# Reading a minibinder's interface with a YlbF family regulator

The starting design is a 66-residue minibinder with two helices, modelled against a YlbF family regulator from Candidatus Izimaplasma.

Target sequence: MEQQIIENVYELIDELKQSLRYKRLLVLKQQIEESSVIQEKVAAFQQWNDAYNDVKKYGQYHPDLQHTRTQFRKVKQALYEDSIVAEYKRLEQEIQQRLDSISAQIAQAISTKIKHPNELGILNRH

Starting design: NNFYYDIEKYIEFLEDALKEIQKPLEELEKDDDDDDDDKKKEILEKLKKIVEEIMKYMKKMRKENQ

Computed backbone of the complex, before any changes:
Amino acid sequence: MEQQIIENVYELIDELKQSLRYKRLLVLKQQIEESSVIQEKVAAFQQWNDAYNDVKKYGQYHPDLQHTRTQFRKVKQALYEDSIVAEYKRLEQEIQQRLDSISAQIAQAISTKIKHPNELGILNRH
Amino acid sequence: NNFYYDIEKYIEFLEDALKEIQKPLEELEKDDDDDDDDKKKEILEKLKKIVEEIMKYMKKMRKENQ
């Protein structure tokens, strides 16, 4: 039943918010934000990520493509070698995957009602 | 360009979306002998929009977490 699925989804979200993994994520985020050493690496990561993405949008033959990609990979490796950052990104990915699963469950719970009168809104059409 | 994947905002977005779904879904199930197809169609369009917003948000978050 769709209402039981919705109630289950509320419970899944509450369990996530109370979980040790989510609480650990918040602690690690604060540690990252408070560390000047890590923040310098985050700034370098963001700078080179932006540079690489800008070069990519002008096409694969841009003369700076390989240099910006190499620099981005270098600063990403330096950032992710930090054990606090590595744990944070691992937990972030795990929690994001759980939230994506919850999002899909919501969409599926509603899709039965939508499909009976029409078949729009549930597929990734964009 | 986003090192942080904003998990807190994602949770808040989903909580808000569930609040928006609850009443339309109750209205749809409560009307077993209702013959107002225009009202039922309006409810279904509202639910469709909420689903589209959820899928769009999920797609955006996946893109930012690269």

The binder's opening loop places Phe3 among target Phe45, Leu79, Tyr80 and Tyr88. Its first helix runs past target Leu99 toward Ile6, and its second lies along Ser103, Ala107 and Ile110. All structures and binding effects here are computed, not measured.

Each variant modifies the current lead, the best design so far. Replaced residues belong to the binder, and their contact partners to the target.

## Tyrosine 5 to valine, lysine 9 to glycine, methionine 58 to lysine

Q: Loop residue Tyr5 touches target Glu92 and Gln96, Met58 touches Asp100, and Lys9 has no steady partner. Would the predictions justify keeping these replacements?

A: Yes, predicted binding improves, and all three enter the current lead. Val5 keeps Glu92 but releases Gln96, which now hydrogen-bonds to binder Met61. Lys58 may complement Asp100's negative charge, though its contribution is not isolated.

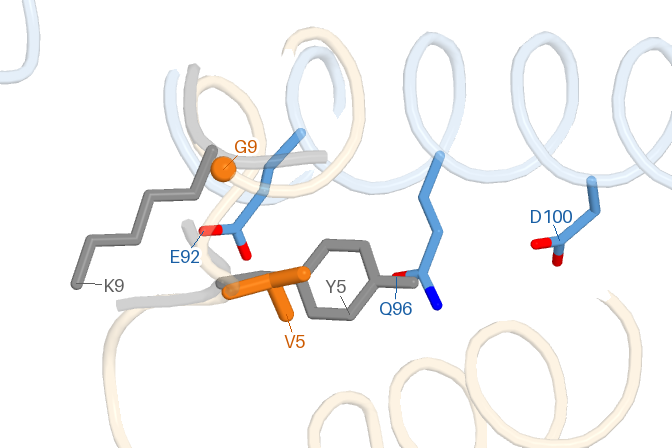
Tyrosine 5 to valine and lysine 9 to glycine, with target Glu92, Gln96 and Asp100; old side chains are gray, new ones orange and target residues blue. In every panel, a dashed line is a polar contact in that particular model; the discussion ignores those that don't recur across predictions.

## Isoleucine 11 to valine, aspartate 35 to tyrosine, leucine 44 to valine, leucine 47 to phenylalanine

Q: First-helix Ile11 meets target Lys17, Tyr22 and Leu99. Second-helix Leu44 meets Ile114 and Ile122, Leu47 meets Ile110, and Asp35 is free. Is modelled binding better, worse or the same?

A: Worse. Val11 loses Tyr22 and Val44 loses Ile122, although Phe47 adds Ile114. The shorter side chains probably cover less hydrophobic surface.

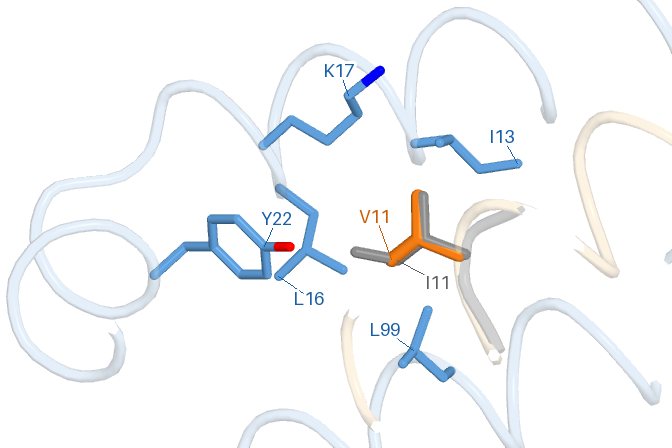
Isoleucine 11 to valine, with target Lys17, Tyr22 and Leu99.

## Leucine 14 to isoleucine, leucine 28 to phenylalanine, methionine 61 to glutamate

Q: Leu14, midway along the first helix, rests on target Leu99 and Ser103. Leu28 touches Leu120, and Met61 bonds to Gln96. Which tag fits the prediction: better, worse or tie?

A: Worse, by far. Ile14 trades Ser103 for Ile13, Phe28 moves to Lys113, and Glu61 keeps the bond. Isoleucine's branching near the backbone may fit poorly.

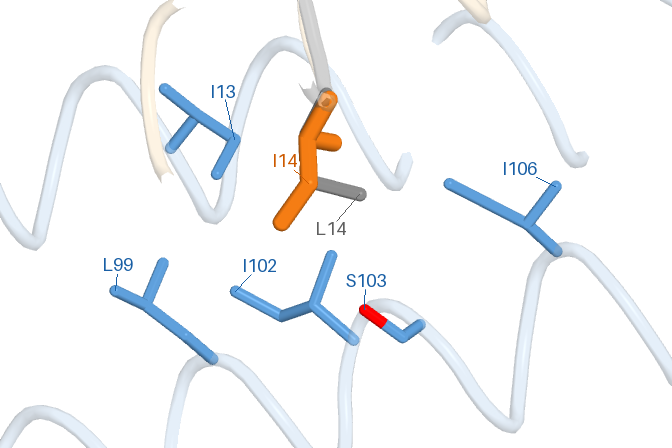
Leucine 14 to isoleucine, with target Ile13, Leu99 and Ser103.

## Isoleucine 7 to valine, tyrosine 10 to aspartate, glutamine 22 to isoleucine, isoleucine 54 to leucine

Q: Ile7 nestles around target Ile95, and binder Tyr10 hydrogen-bonds to Asp100 and Ser103. Ile54 meets Ser103 and Ile106, while Gln22 grazes target Tyr10. Do these replacements reduce the predicted hold?

A: Yes, sharply. Val7, Asp10 and Leu54 make only faint contact, which likely outweighs Ile22's new packing. Asp10 also brings negative charge toward target Asp100.

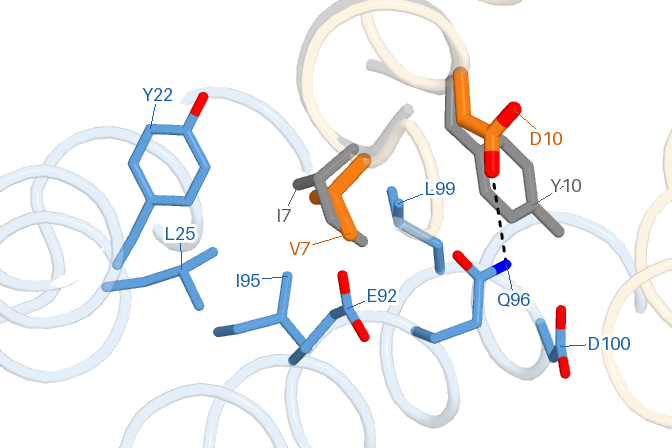
Isoleucine 7 to valine and tyrosine 10 to aspartate, with target Ile95, Leu99 and Asp100.

## Isoleucine 11 to glutamate, leucine 14 to methionine, leucine 47 to phenylalanine, asparagine 65 to threonine

Q: Ile11 and Leu14 share target Leu99, Leu47 touches Ile110, and Asn65 touches Gln96. How does this variant rate for predicted binding?

A: Very harmful, most likely. The model cannot place the binder reliably, so contacts offer no explanation. Burying Glu11's charge is one plausible cost.

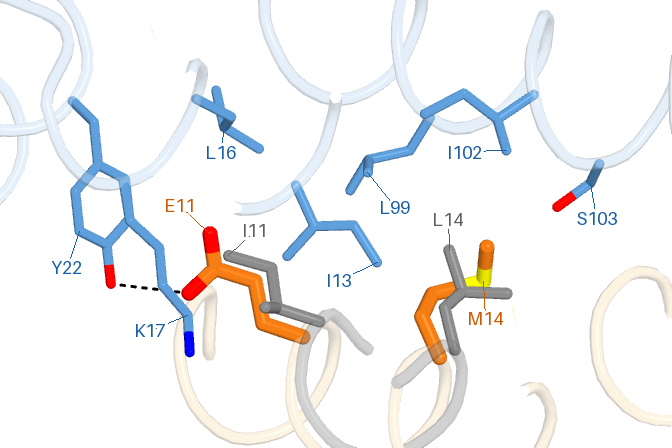
Isoleucine 11 to glutamate and leucine 14 to methionine, with target Tyr22, Leu99 and Ser103.

## Valine 5 to leucine, tyrosine 10 to threonine, leucine 25 to serine, isoleucine 54 to serine

Q: Val5 touches target Glu92, binder Tyr10 and Ile54 share Ser103, and Leu25 brushes Ile6. Would adopting these replacements help predicted binding?

A: No, it declines steeply, and the binder shifts. Leu5 adds Gln96, but Thr10 loses the hydrogen bonds and both serines lack steady partners. The small side chains probably cannot span the gap.

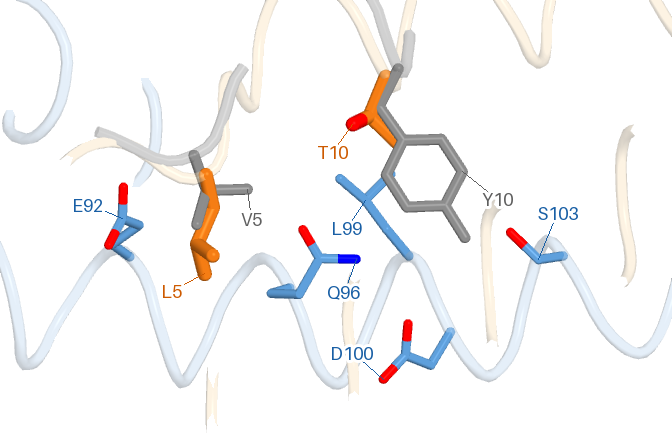
Tyrosine 10 to threonine and valine 5 to leucine, with target Glu92, Asp100 and Ser103.

## Asparagine 1 to glutamine, isoleucine 7 to leucine, leucine 44 to lysine, arginine 62 to asparagine

Q: Asn1 grazes target Gln46, Ile7 sits around Ile95, Leu44 meets Ile114 and Ile122, and Arg62 forms a salt bridge with Asp100. Is expected binding better, worse or the same?

A: Better, and all four join the current lead. Gln1 makes a backbone hydrogen bond to Asn49, Asn62 bonds to Asp100, and binder Tyr4 regains a bond to Gln39. These may help, but Leu7 and Lys44 lose partners, so contacts explain the gain only partly.

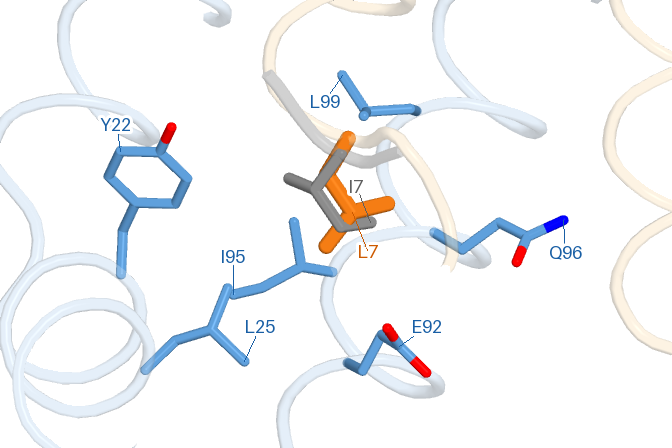
Isoleucine 7 to leucine, with target Glu92, Ile95 and Gln96.

## Valine 5 to threonine, leucine 18 to methionine, lysine 19 to valine, aspartate 31 to asparagine

Q: Val5 touches target Glu92, Leu18 lies among Ile6, Val9, Tyr10 and Ile106, Lys19 bonds to target Tyr10, and Asp31 is free. Is the predicted tag better, worse or tie?

A: Tie. Thr5 adds a bond to Glu92. Met18 covers the same hydrophobic patch and bonds to target Tyr10, perhaps offsetting Val19's lost bond.

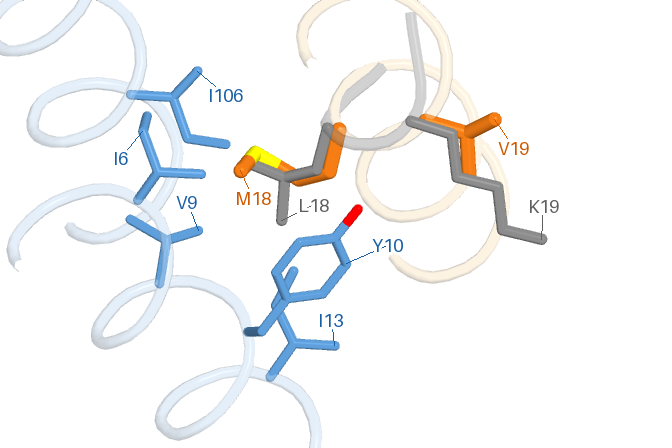
Leucine 18 to methionine and lysine 19 to valine, with target Ile6, Val9, Tyr10 and Ile106.

## Glutamate 29 to aspartate, aspartate 37 to glutamate, lysine 40 to isoleucine, lysine 58 to methionine

Q: Glu29, late in the first helix, pairs with target Lys113, and Lys58 touches Asp100. Asp37 and Lys40 are free. Does the modelled hold weaken?

A: No, it is about the same. Asp29 preserves the salt bridge and Met58 still touches Asp100, suggesting that position 58 needs no charge.

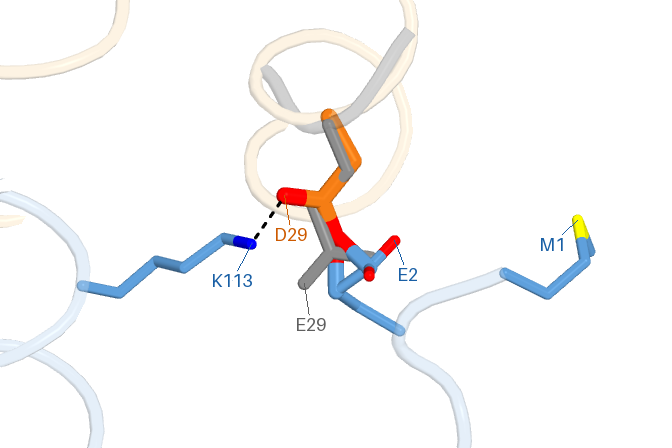
Glutamate 29 to aspartate, with target Glu2 and Lys113.

## Phenylalanine 3 to leucine, leucine 14 to alanine, methionine 55 to threonine, asparagine 62 to arginine

Q: Phe3 fills the pocket around target Tyr80, Leu14 meets Leu99 and Ser103, Met55 covers Ala107, and Asn62 bonds to Asp100. What is the predicted rating?

A: Strongly harmful, most likely. Leu3 retains only Tyr80, Ala14 and Thr55 lose steady contact, and Arg62 just grazes Asp100. Lost hydrophobic packing is the probable cause.

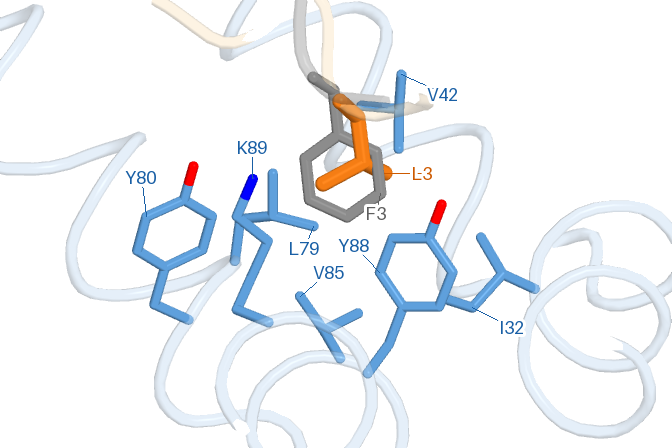
Phenylalanine 3 to leucine, with target Val42, Leu79, Tyr80 and Tyr88.

## Glutamate 15 to tryptophan, aspartate 31 to tryptophan, isoleucine 54 to glutamine

Q: Glu15 pairs with target Lys17, Ile54 meets Ser103 and Ile106, and loop residue Asp31 is free. Are these replacements worth keeping for predicted binding?

A: No, it falls greatly. Trp15 lies against target Tyr10 and Ile13 without the salt bridge. Gln54 keeps only Ile106, and binder Tyr10 loses its bond to Ser103. Either replacement could be responsible.

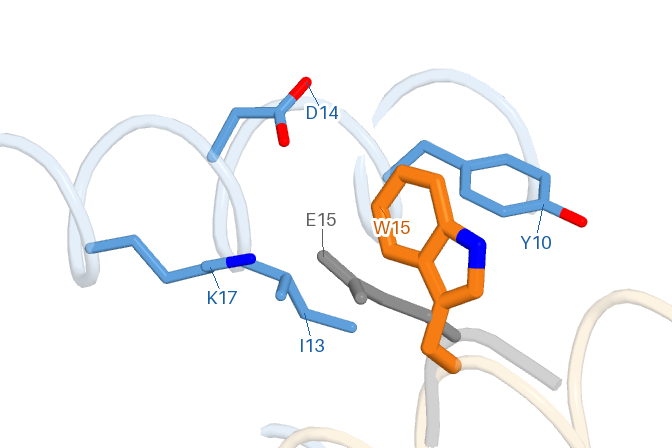
Glutamate 15 to tryptophan, with target Tyr10, Ile13 and Lys17.

## Glutamate 8 to alanine, lysine 19 to arginine, lysine 44 to arginine, isoleucine 54 to tyrosine

Q: Glu8 brushes target Tyr22, Lys19 bonds to target Tyr10, Lys44 touches Ile114, and Ile54 meets Ser103 and Ile106. Is computed binding better, worse or the same?

A: Much worse. Arg44 moves to Lys113, Tyr54 loses Ile106, and binder Val51 and Met55 leave Ala107. The bulky ring may push the second helix away.

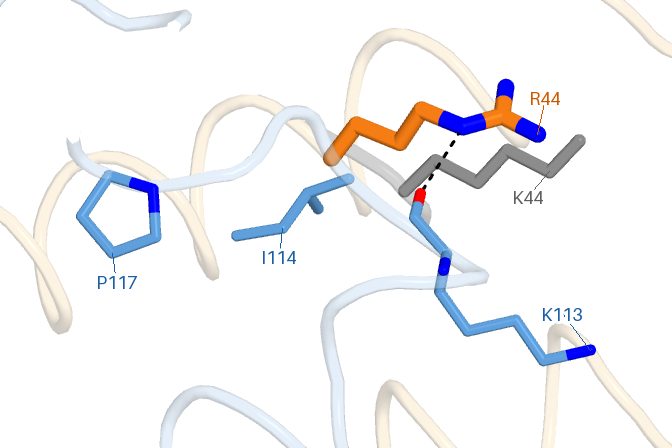
Lysine 44 to arginine, with target Lys113, Ile114 and Pro117.

## Valine 5 to methionine, leucine 7 to tyrosine, tyrosine 10 to leucine, glutamate 29 to methionine

Q: Val5 and Leu7 share target Glu92, binder Tyr10 bonds to Asp100 and Ser103, and Glu29 pairs with Lys113. Does the prediction earn better, worse or tie?

A: Worse, by a wide margin, and the binder changes position. Tyr7 gains a bond to Gln96, but Leu10 only skims Leu99 and Met29 cannot form the salt bridge. Those lost polar links probably matter.

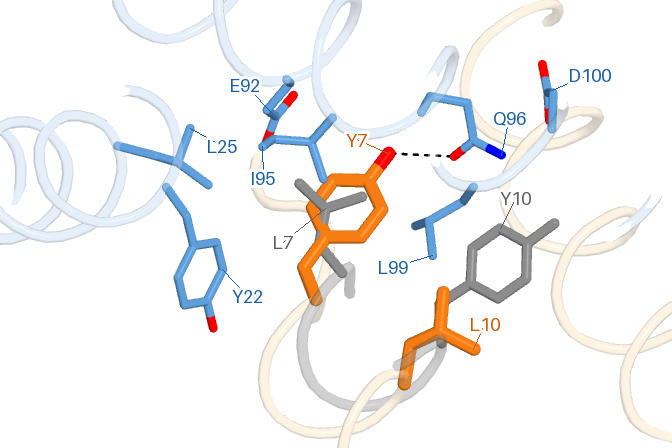
Leucine 7 to tyrosine and tyrosine 10 to leucine, with target Gln96, Leu99 and Asp100.

## Tyrosine 4 to leucine, leucine 7 to serine, leucine 14 to glutamine, glutamate 29 to aspartate

Q: Tyr4 touches target Lys29, Gln39 and Tyr88, Leu7 meets Ile95, Leu14 meets Leu99 and Ser103, and Glu29 pairs with Lys113. Is the expected hold reduced?

A: No, it is essentially unaffected. Ser7 makes little contact, but Leu4 adds Ile32 and Glu33, and Asp29 keeps the salt bridge. Gln14 hydrogen-bonds to Ser103 and Leu99's backbone, which may pay for burying a polar group.

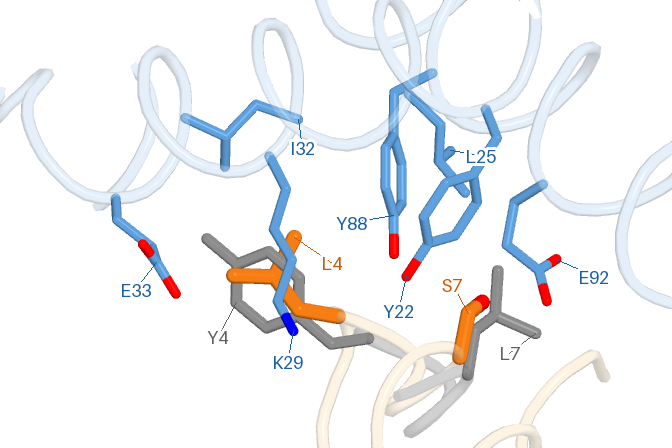
Tyrosine 4 to leucine and leucine 7 to serine, with target Lys29, Ile32 and Tyr88.

## Phenylalanine 3 to tyrosine, leucine 7 to glutamate, isoleucine 54 to phenylalanine, asparagine 65 to methionine

Q: Phe3 occupies its pocket, Leu7 meets target Glu92 and Ile95, Ile54 meets Ser103 and Ile106, and Asn65 grazes Gln96. How do the predictions rate this variant?

A: Severely harmful, most likely. Tyr3 keeps only Tyr80 and Lys89, suggesting that the pocket disfavors a hydroxyl. Glu7 pairs with Lys29 but approaches like-charged Glu92. Phe54 keeps its partners, yet binder Tyr10 loses Ser103.

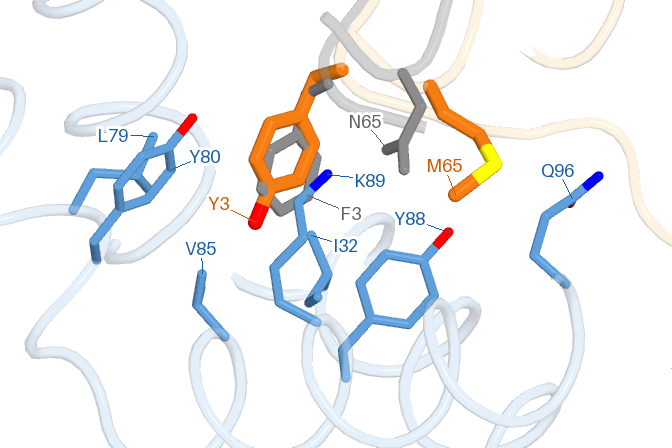
Phenylalanine 3 to tyrosine and asparagine 65 to methionine, with target Tyr80, Lys89 and Gln96.

## Asparagine 2 to aspartate, valine 5 to arginine, aspartate 31 to tryptophan, leucine 47 to methionine

Q: Asn2 brushes target Gln46, Val5 touches Glu92, Leu47 covers Ile110 and Ile114, and Asp31 is free. Would adoption benefit predicted binding?

A: Not especially; it barely changes. Asp2 bonds to Asn49 as binder Gln1 lets go, and Met47 adds Lys113. Arg5 forms a salt bridge with Glu92, possibly offset by repulsion from Lys89.

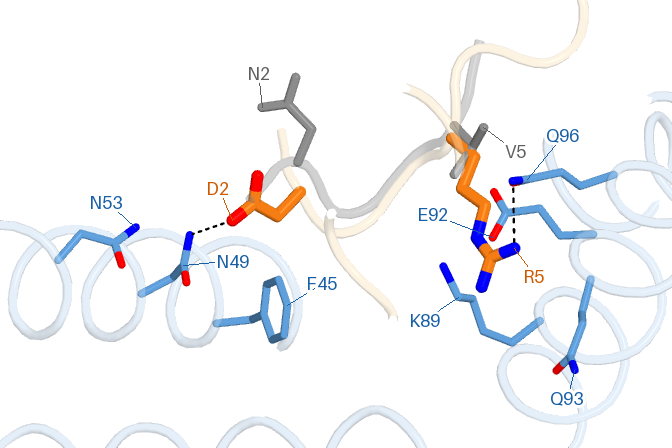
Valine 5 to arginine and asparagine 2 to aspartate, with target Asn49, Lys89 and Glu92.

## Isoleucine 21 to leucine, glutamine 22 to glutamate, aspartate 32 to glutamate

Q: Ile21 rests on target Ile110, Gln22 skims Gln3 and Ile6, and Asp32 is free. Is modelled binding better, worse or the same?

A: About the same. Leu21 and Glu22 settle against Ile6, while binder Leu14 and Lys19 each lose a contact. These small changes plausibly cancel.

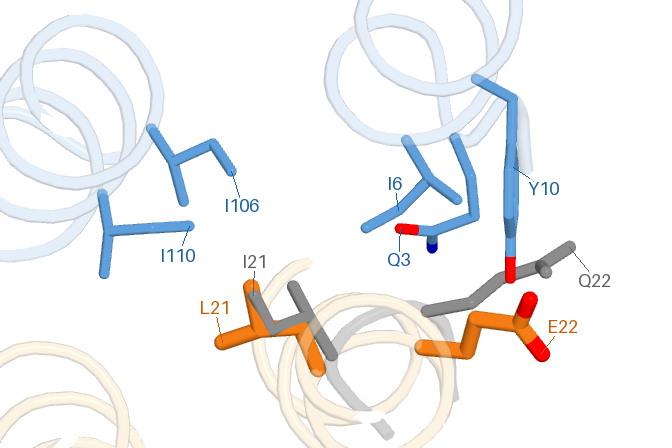
Isoleucine 21 to leucine and glutamine 22 to glutamate, with target Ile6 and Ile110.

## Proline 24 to leucine, aspartate 32 to glutamate, glutamate 64 to alanine

Q: None of these residues steadily touches the target. Which predicted tag applies: better, worse or tie?

A: Tie. Only Glu32 reaches the target, brushing Lys113, so these positions probably contribute little.

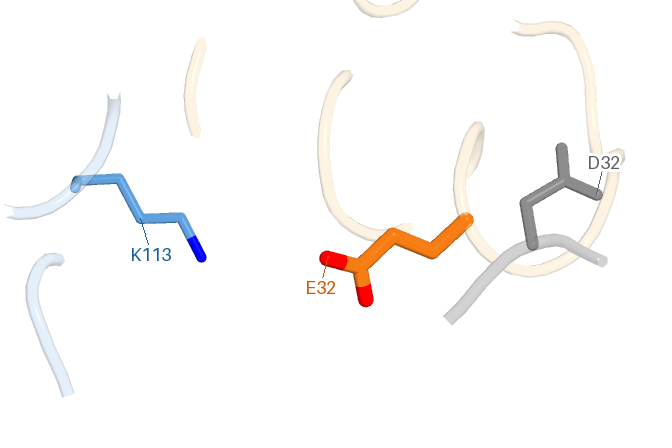
Aspartate 32 to glutamate, with target Lys113.

## What this target wants from a binder

The best design overall is predicted to bind better than the start, with a confidently modelled interface. It carries Gln1, Val5, Leu7, Gly9, Lys44, Lys58 and Asn62.

Final design: QNFYVDLEGYIEFLEDALKEIQKPLEELEKDDDDDDDDKKKEIKEKLKKIVEEIMKYKKKMNKENQ

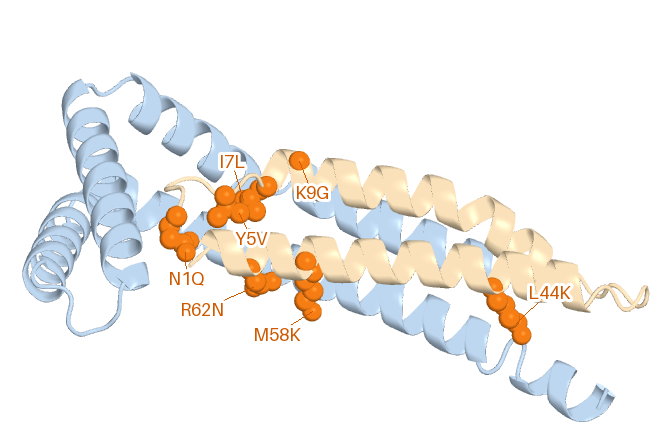
The whole final complex, with the target pale blue, the binder pale orange and side chains that differ from the start as orange spheres.

Because replacements come in groups, lessons about single positions are inferences. The predictions favor three binder anchors: Phe3's plain aromatic ring in the pocket around target Tyr80, Tyr10's reach and hydrogen bonding to Asp100 and Ser103, and Ile54's compact hydrophobic shape against Ser103 and Ile106. Every variant replacing one of them fares far worse.

They also favor binder Ile11 against target Tyr22 and Leu99, leucine or a hydrogen-bonding glutamine at position 14, and leucine or methionine at 18 and 47. Acidic side chains at 15 and 29 suit target Lys17 and Lys113. Binder positions 5, 31, 32 and 58 accept some variety.

The predictions discourage shrinking the anchors, putting rings at position 54, and placing acidic side chains at binder positions 7, 10 or 11.